User: The target is a HIT domain-containing protein: MINFELDERLAADTLPIADLPLSRVLLMNDARYPWVILVPRHASISEVFELSANDQQQLWREATQLGDAMKEALGGDKVNIAALGNVVSQLHVHVVIRRHSDATWPAPVWGNGSPKPYDLDEQAQLRDQLLALINGLDV

The starting nanobody, numbered sequentially along the chain, is: QLQLVESGGGLVQAGGSLRLSCTASGSTDTMGWFRQGPGKEREFVAVITSRRRLTYYVDSVKGRFTISRDNAKNTLYLQMNSLKSEDTAVYYCAAQKGSESYFFNYWGKGTRVTVSS

The two are predicted to dock like this:
């Protein structure tokens, strides 16, 4: 039996949202951008190509469909989708909504400035909206 | 400043239907409905986006409630069918407008829905 455990650094930097069929969805605690992280619920996986072909397709479906819904509902100019893993090796995929007016455009968000934590009202609103988007996905 | 005015609330028997309306004083981006039941925190009900009119619902209302909008009239609707006593709440219209927030930044004063058994 393979037991999935979320990396402690990912857990510390994020707010839990929901599970999709494959991935756990986390909200990065940085109010500068609508930024979620998808973590496939597989133990001991660090690279996308370690997933089966079906799970690779499922991961991409989840990332792109959630990214599309977030861009539309939250109002974005671009979606950035990336798997980095230089600090946290557990496989995780970032989905970030970008606006031309955001704090770091056109630079990538990673390693850029200081995170701005969500306040309680912002957290509650965004969590509820993300749950609604996730419940509406056909993944 | 954008203003949102809800209407259509009232008393209805369980199993019945009710249609809420919300008129905005100007154009909006994403719009939605929230509700607050007695002694409860405000909860999300449904959202509809502006350009593609994609709709999303909380699980407890899926299949029973339908959100829609008429952009020409700046009006948001919520058709509520098969009402249950747990749907009793003040229903709030909410809207996002502009690039200054990713959140609903305009709220109506609410319209009361009471579902009697």

Expert: Every structure and binding outcome here is a computational prediction, not a measurement.

User: What does the binder replacement T30I do?

Expert: It is computed to be strongly unfavorable. Binder T30 hydrogen-bonds to the backbone of target A73, and with isoleucine there is no reliably placed complex. Isoleucine has no polar group to make that bond, which may explain the loss.

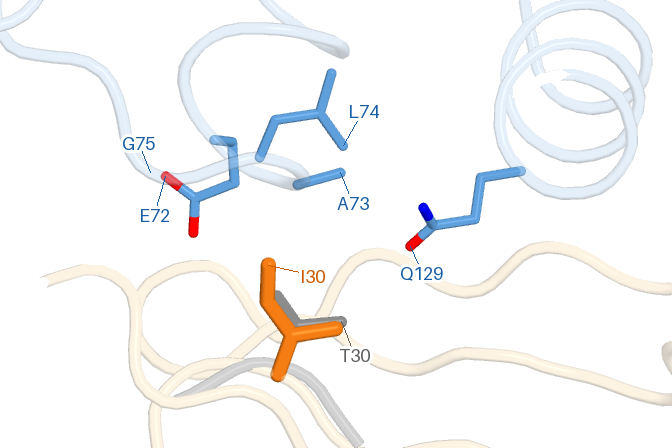
T30I beside target E72, A73, L74, G75 and Q129, with the old side chain gray, the new one orange and target residues blue. The close-ups each come from a single predicted structure, whose polar contacts are dashed; some don't hold up in repeat predictions, and the text doesn't count them.

User: How about F104L?

Expert: This variant comes out ahead in the prediction and becomes the reference, the design that later replacements build on. Leucine keeps the backbone hydrogen bond to target Q125 and also packs against that residue, suggesting a better fit than the ring. Elsewhere, a backbone bond to target R99 passes from binder S99 to G98, and binder Y56 loses contact with target G136.

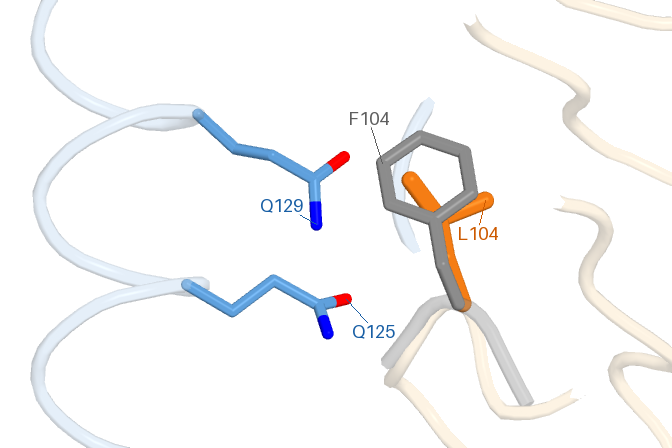
F104L with target Q125 and Q129.

User: What happens with R51M?

Expert: The modelled interface deteriorates. Arginine and methionine both only graze target E72, so the contacts do not explain the difference.

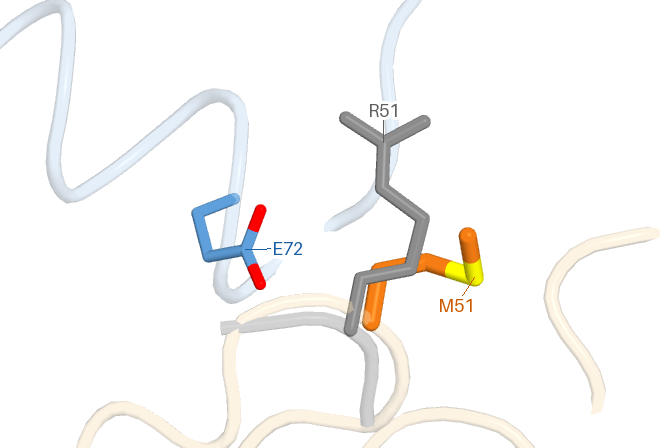
R51M near target E72.

User: And R52L?

Expert: It is predicted to bind far worse. Binder R52 forms a salt bridge with target D68, lies against target E72 and makes a backbone hydrogen bond with it. The leucine variant has no dependable pose, plausibly because it lacks the positive charge that suits this acidic patch.

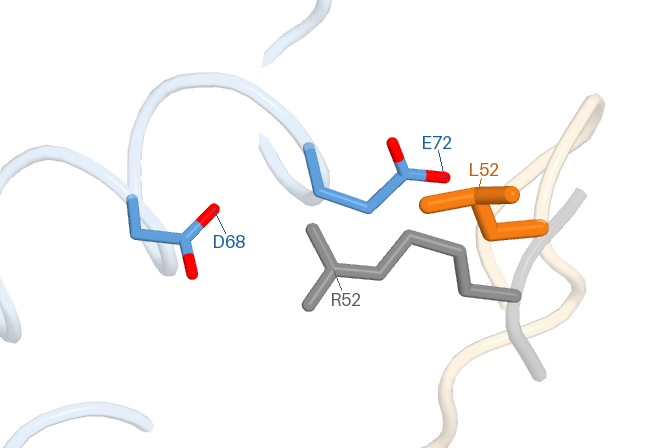
R52L with target D68 and E72.

User: How does S101Y fare?

Expert: It comes out far behind in the prediction. Tyrosine keeps serine's backbone hydrogen bond to target R99, while the neighboring bond to R99 moves from binder G98 back to S99. The larger side chain may disturb the loop, though this small rearrangement hardly explains so large a drop.

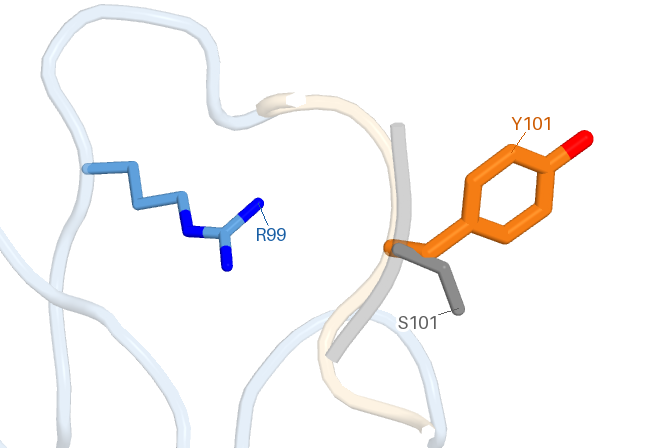
S101Y beside target R99.

User: What about T30W?

Expert: The modelled interface deteriorates sharply. Threonine's hydroxyl, which bonds to the backbone of target A73, is gone, and the binder cannot be placed with confidence. A bulky indole is probably ill-suited to such a close polar contact.

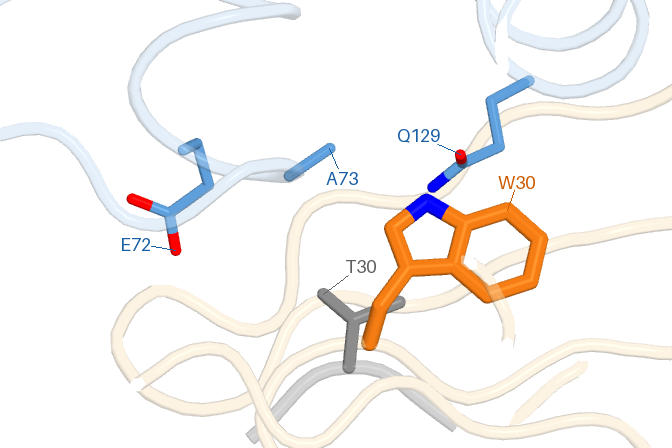
T30W with target E72, A73 and Q129.

User: What is the effect of Y102N?

Expert: It is computed to be highly unfavorable. Binder Y102 rests against target Y33, P34, L74 and R99, whereas the asparagine variant yields no trustworthy arrangement. A short polar side chain likely cannot cover this largely nonpolar surface as a ring does.

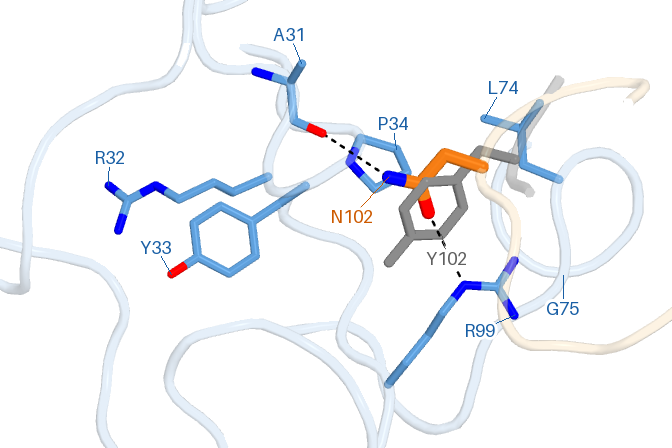
Y102N among target residues including Y33, P34, L74 and R99.

User: And L104E?

Expert: This variant is predicted to bind much worse. Binder L104 packs against target Q125 and makes a backbone bond with it, but with glutamate the pose is uncertain. Any cost of shielding a charge from water here could contribute.

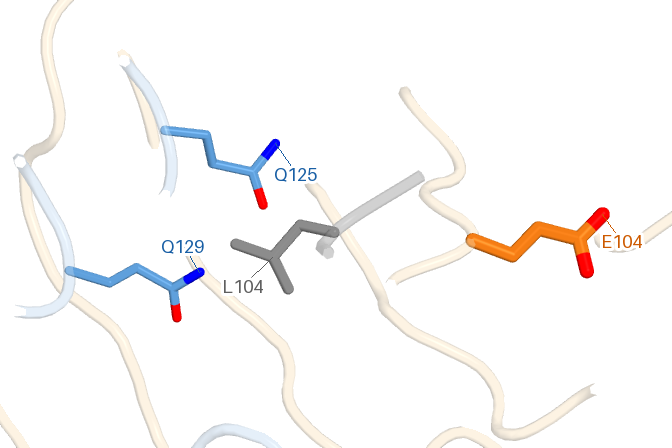
L104E laid onto the reference pose, with target Q125 and Q129.

User: What does Y102K do?

Expert: It falls far behind in the prediction. The ring that meets target Y33, P34, L74 and R99 is removed, and no convincing complex emerges. Lysine offers no flat face, and its charge may be unwelcome near target R99.

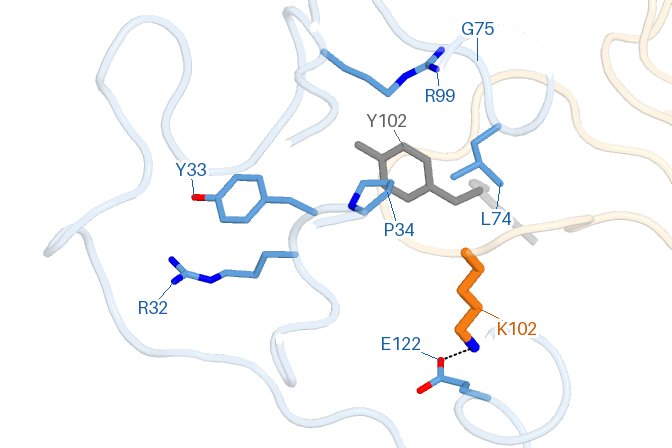
Y102K with target residues including R32, Y33, P34, L74 and R99.

User: How about R52T?

Expert: Predicted binding is much worse. Threonine cannot reproduce arginine's salt bridge to target D68 and has less length to lay along target E72. As with leucine, the pose is unreliable, which suggests that polarity cannot stand in for reach and charge.

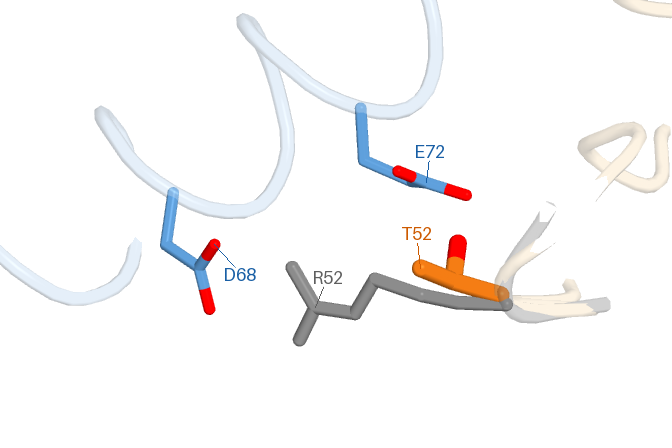
R52T laid onto the reference pose, with target D68 and E72.

User: What happens with S101E?

Expert: It is computed to be unfavorable. The backbone bond to target R99 stays, but glutamate forms no salt bridge with it. Binder S99 again takes over G98's bond to that arginine, and a new salt bridge between binder R52 and target E72 does not make up the loss.

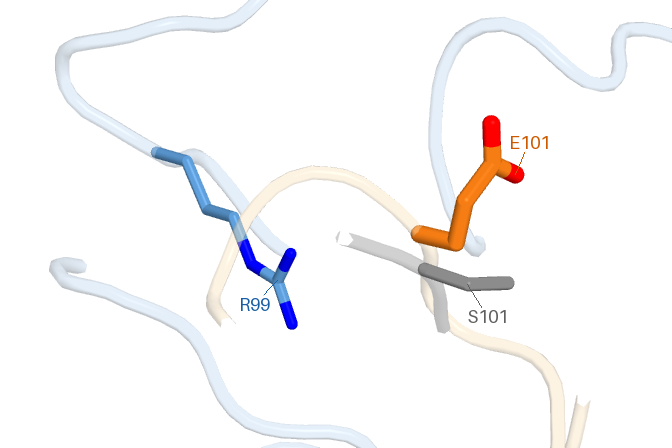
S101E next to target R99.

User: And R53N?

Expert: The modelled interface improves, so the reference is now F104L+R53N. Both side chains make only marginal contact with target E72, leaving the gain unexplained by the contacts.

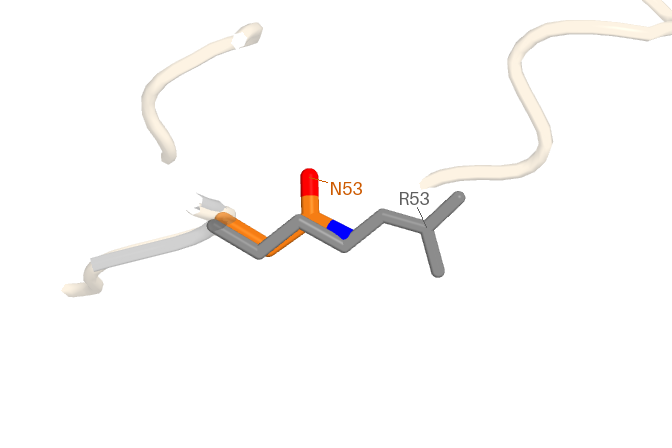
R53N, with no target residue close enough to be drawn.

User: How does S101D compare?

Expert: It comes out behind in the prediction. Aspartate loses serine's backbone bond to target R99 and only brushes that residue, while binder S99 replaces G98 as its bonding partner. A nearby arginine is apparently not reason enough to put an acid here.

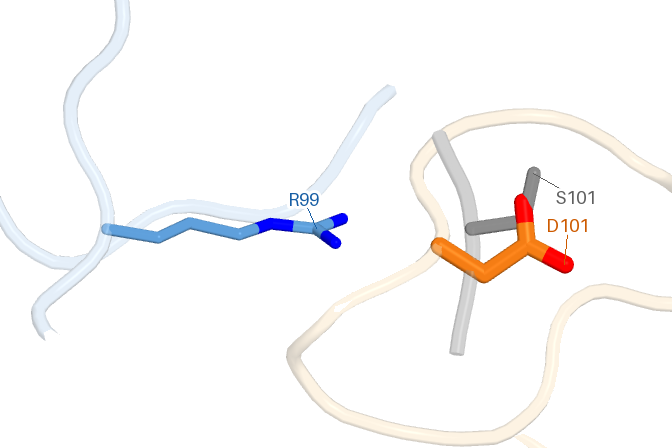
S101D near target R99.

User: What about T49H?

Expert: It is computed to be very unfavorable, and the binder shifts. Binder T49 hydrogen-bonds to target E72 and packs against E72 and A73, whereas histidine bonds to the E72 backbone and meets target L74 and G75. Binder F34, F44 and V47 find new contacts, but T30 loses its bond to target A73, F44 its packing with target D128, and R52 its salt bridge with target D68. The larger ring seems to push several anchors out of place.

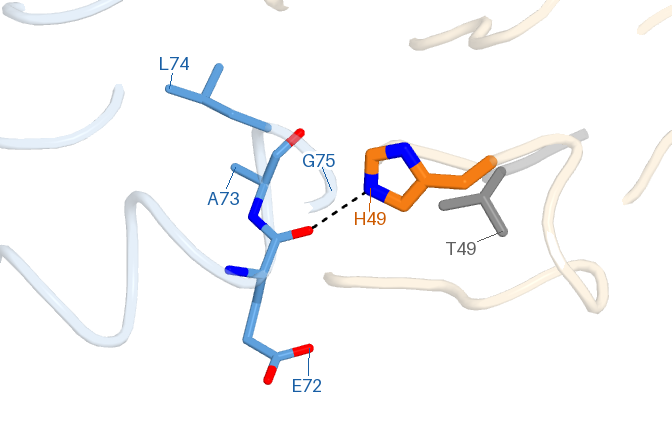
T49H with the old binder laid onto the new pose, showing target E72, A73, L74 and G75.

User: What does Y102K do in the current reference?

Expert: Again it is predicted to bind far worse. Tyrosine here contacts target P34, L74 and R99, and lysine leaves the placement unresolved. The apparent need for the ring persists with R53N present.

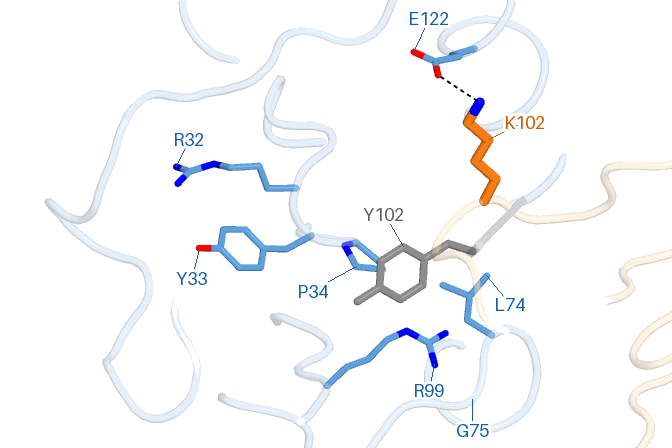
Y102K amid target residues including P34, L74, R99 and E122.

User: And F103L?

Expert: The modelled interface improves greatly, and the replacement joins the reference. Phenylalanine touches target Y118, E122 and Q125, while leucine keeps the latter two and trades Y118 for L126. Its smaller, branched side chain probably sits more snugly against this target helix.

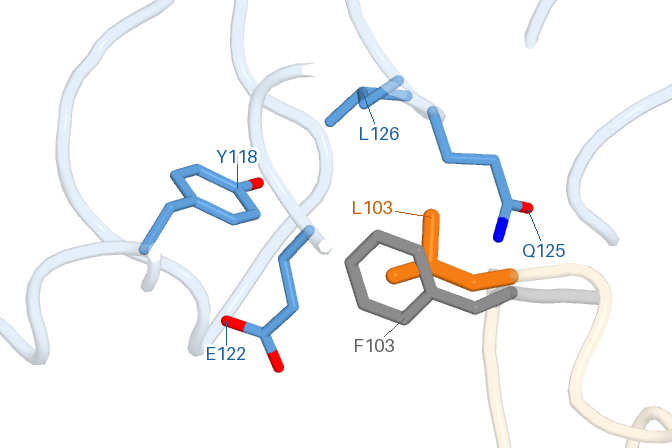
F103L with target Y118, E122, Q125 and L126.

User: How does S101Q fare?

Expert: It is predicted to bind worse. Glutamine retains the backbone bond to target R99, but binder G98 again cedes its bond to S99. Since neutral, acidic and aromatic replacements all trail serine, small size may be what matters.

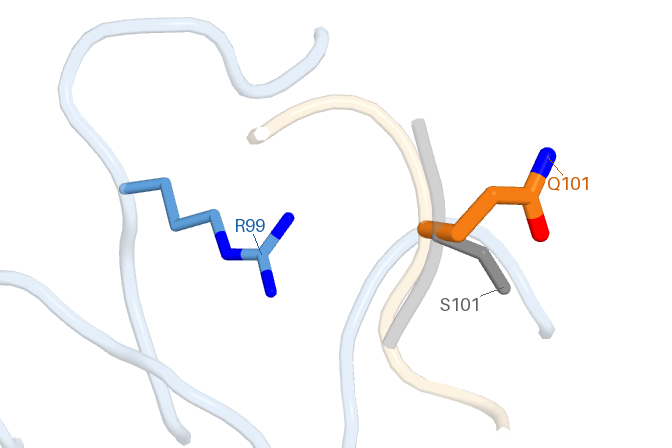
S101Q alongside target R99.

User: What about T30N?

Expert: It comes out about level in the prediction, so the reference keeps T30. Asparagine preserves the bond to the target A73 backbone and adds one to that of E72, consistent with a preference for a compact hydrogen-bond donor. Binder F44 gains a backbone bond to target D128, while binder L104 stops packing against target Q125. The binder's G98-to-S99 switch occurs here too, so it need not be harmful in itself.

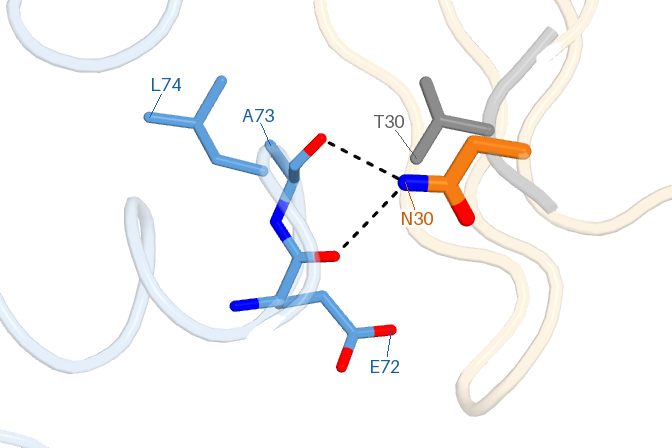
T30N with target E72, A73 and L74.

User: Which design ranks highest overall?

Expert: F104L+R53N+F103L is predicted to bind far better than the start, with a confidently modelled interface: QLQLVESGGGLVQAGGSLRLSCTASGSTDTMGWFRQGPGKEREFVAVITSRRNLTYYVDSVKGRFTISRDNAKNTLYLQMNSLKSEDTAVYYCAAQKGSESYLLNYWGKGTRVTVSS

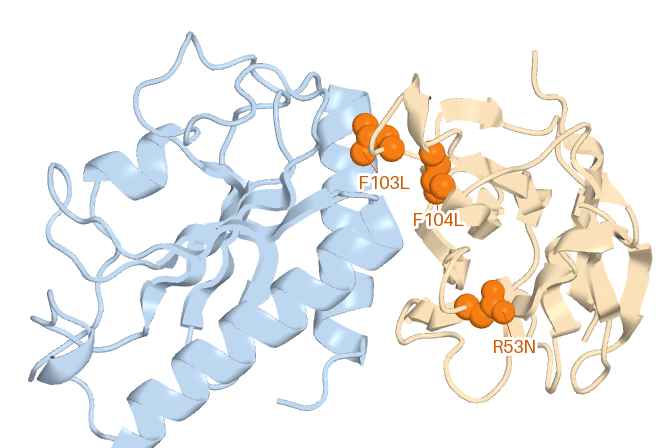
The whole final complex, with the target pale blue, the binder pale orange and side chains that differ from the start as orange spheres.

User: What does this target want from a binder?

Expert: Along the target helix from D68 to L74, the predictions favor a compact hydrogen-bond donor at binder position 30, threonine at 49 and arginine at 52 to reach target D68. In the binder's long loop, they favor serine at 101, tyrosine at 102 against target P34, L74 and R99, and leucine over phenylalanine at 103 and 104, around target Q125. They also prefer binder R51 and N53, for reasons the contacts leave open.

Binder F44 and Y56 pack around target A132, and binder D59 and K62 hydrogen-bond to target N135, though no variant tests those positions.

The predictions argue against hydrophobic replacements at binder position 30, histidine at 49, removing the arginine at 52, enlarging 101, giving up the ring at 102 and placing glutamate at 104.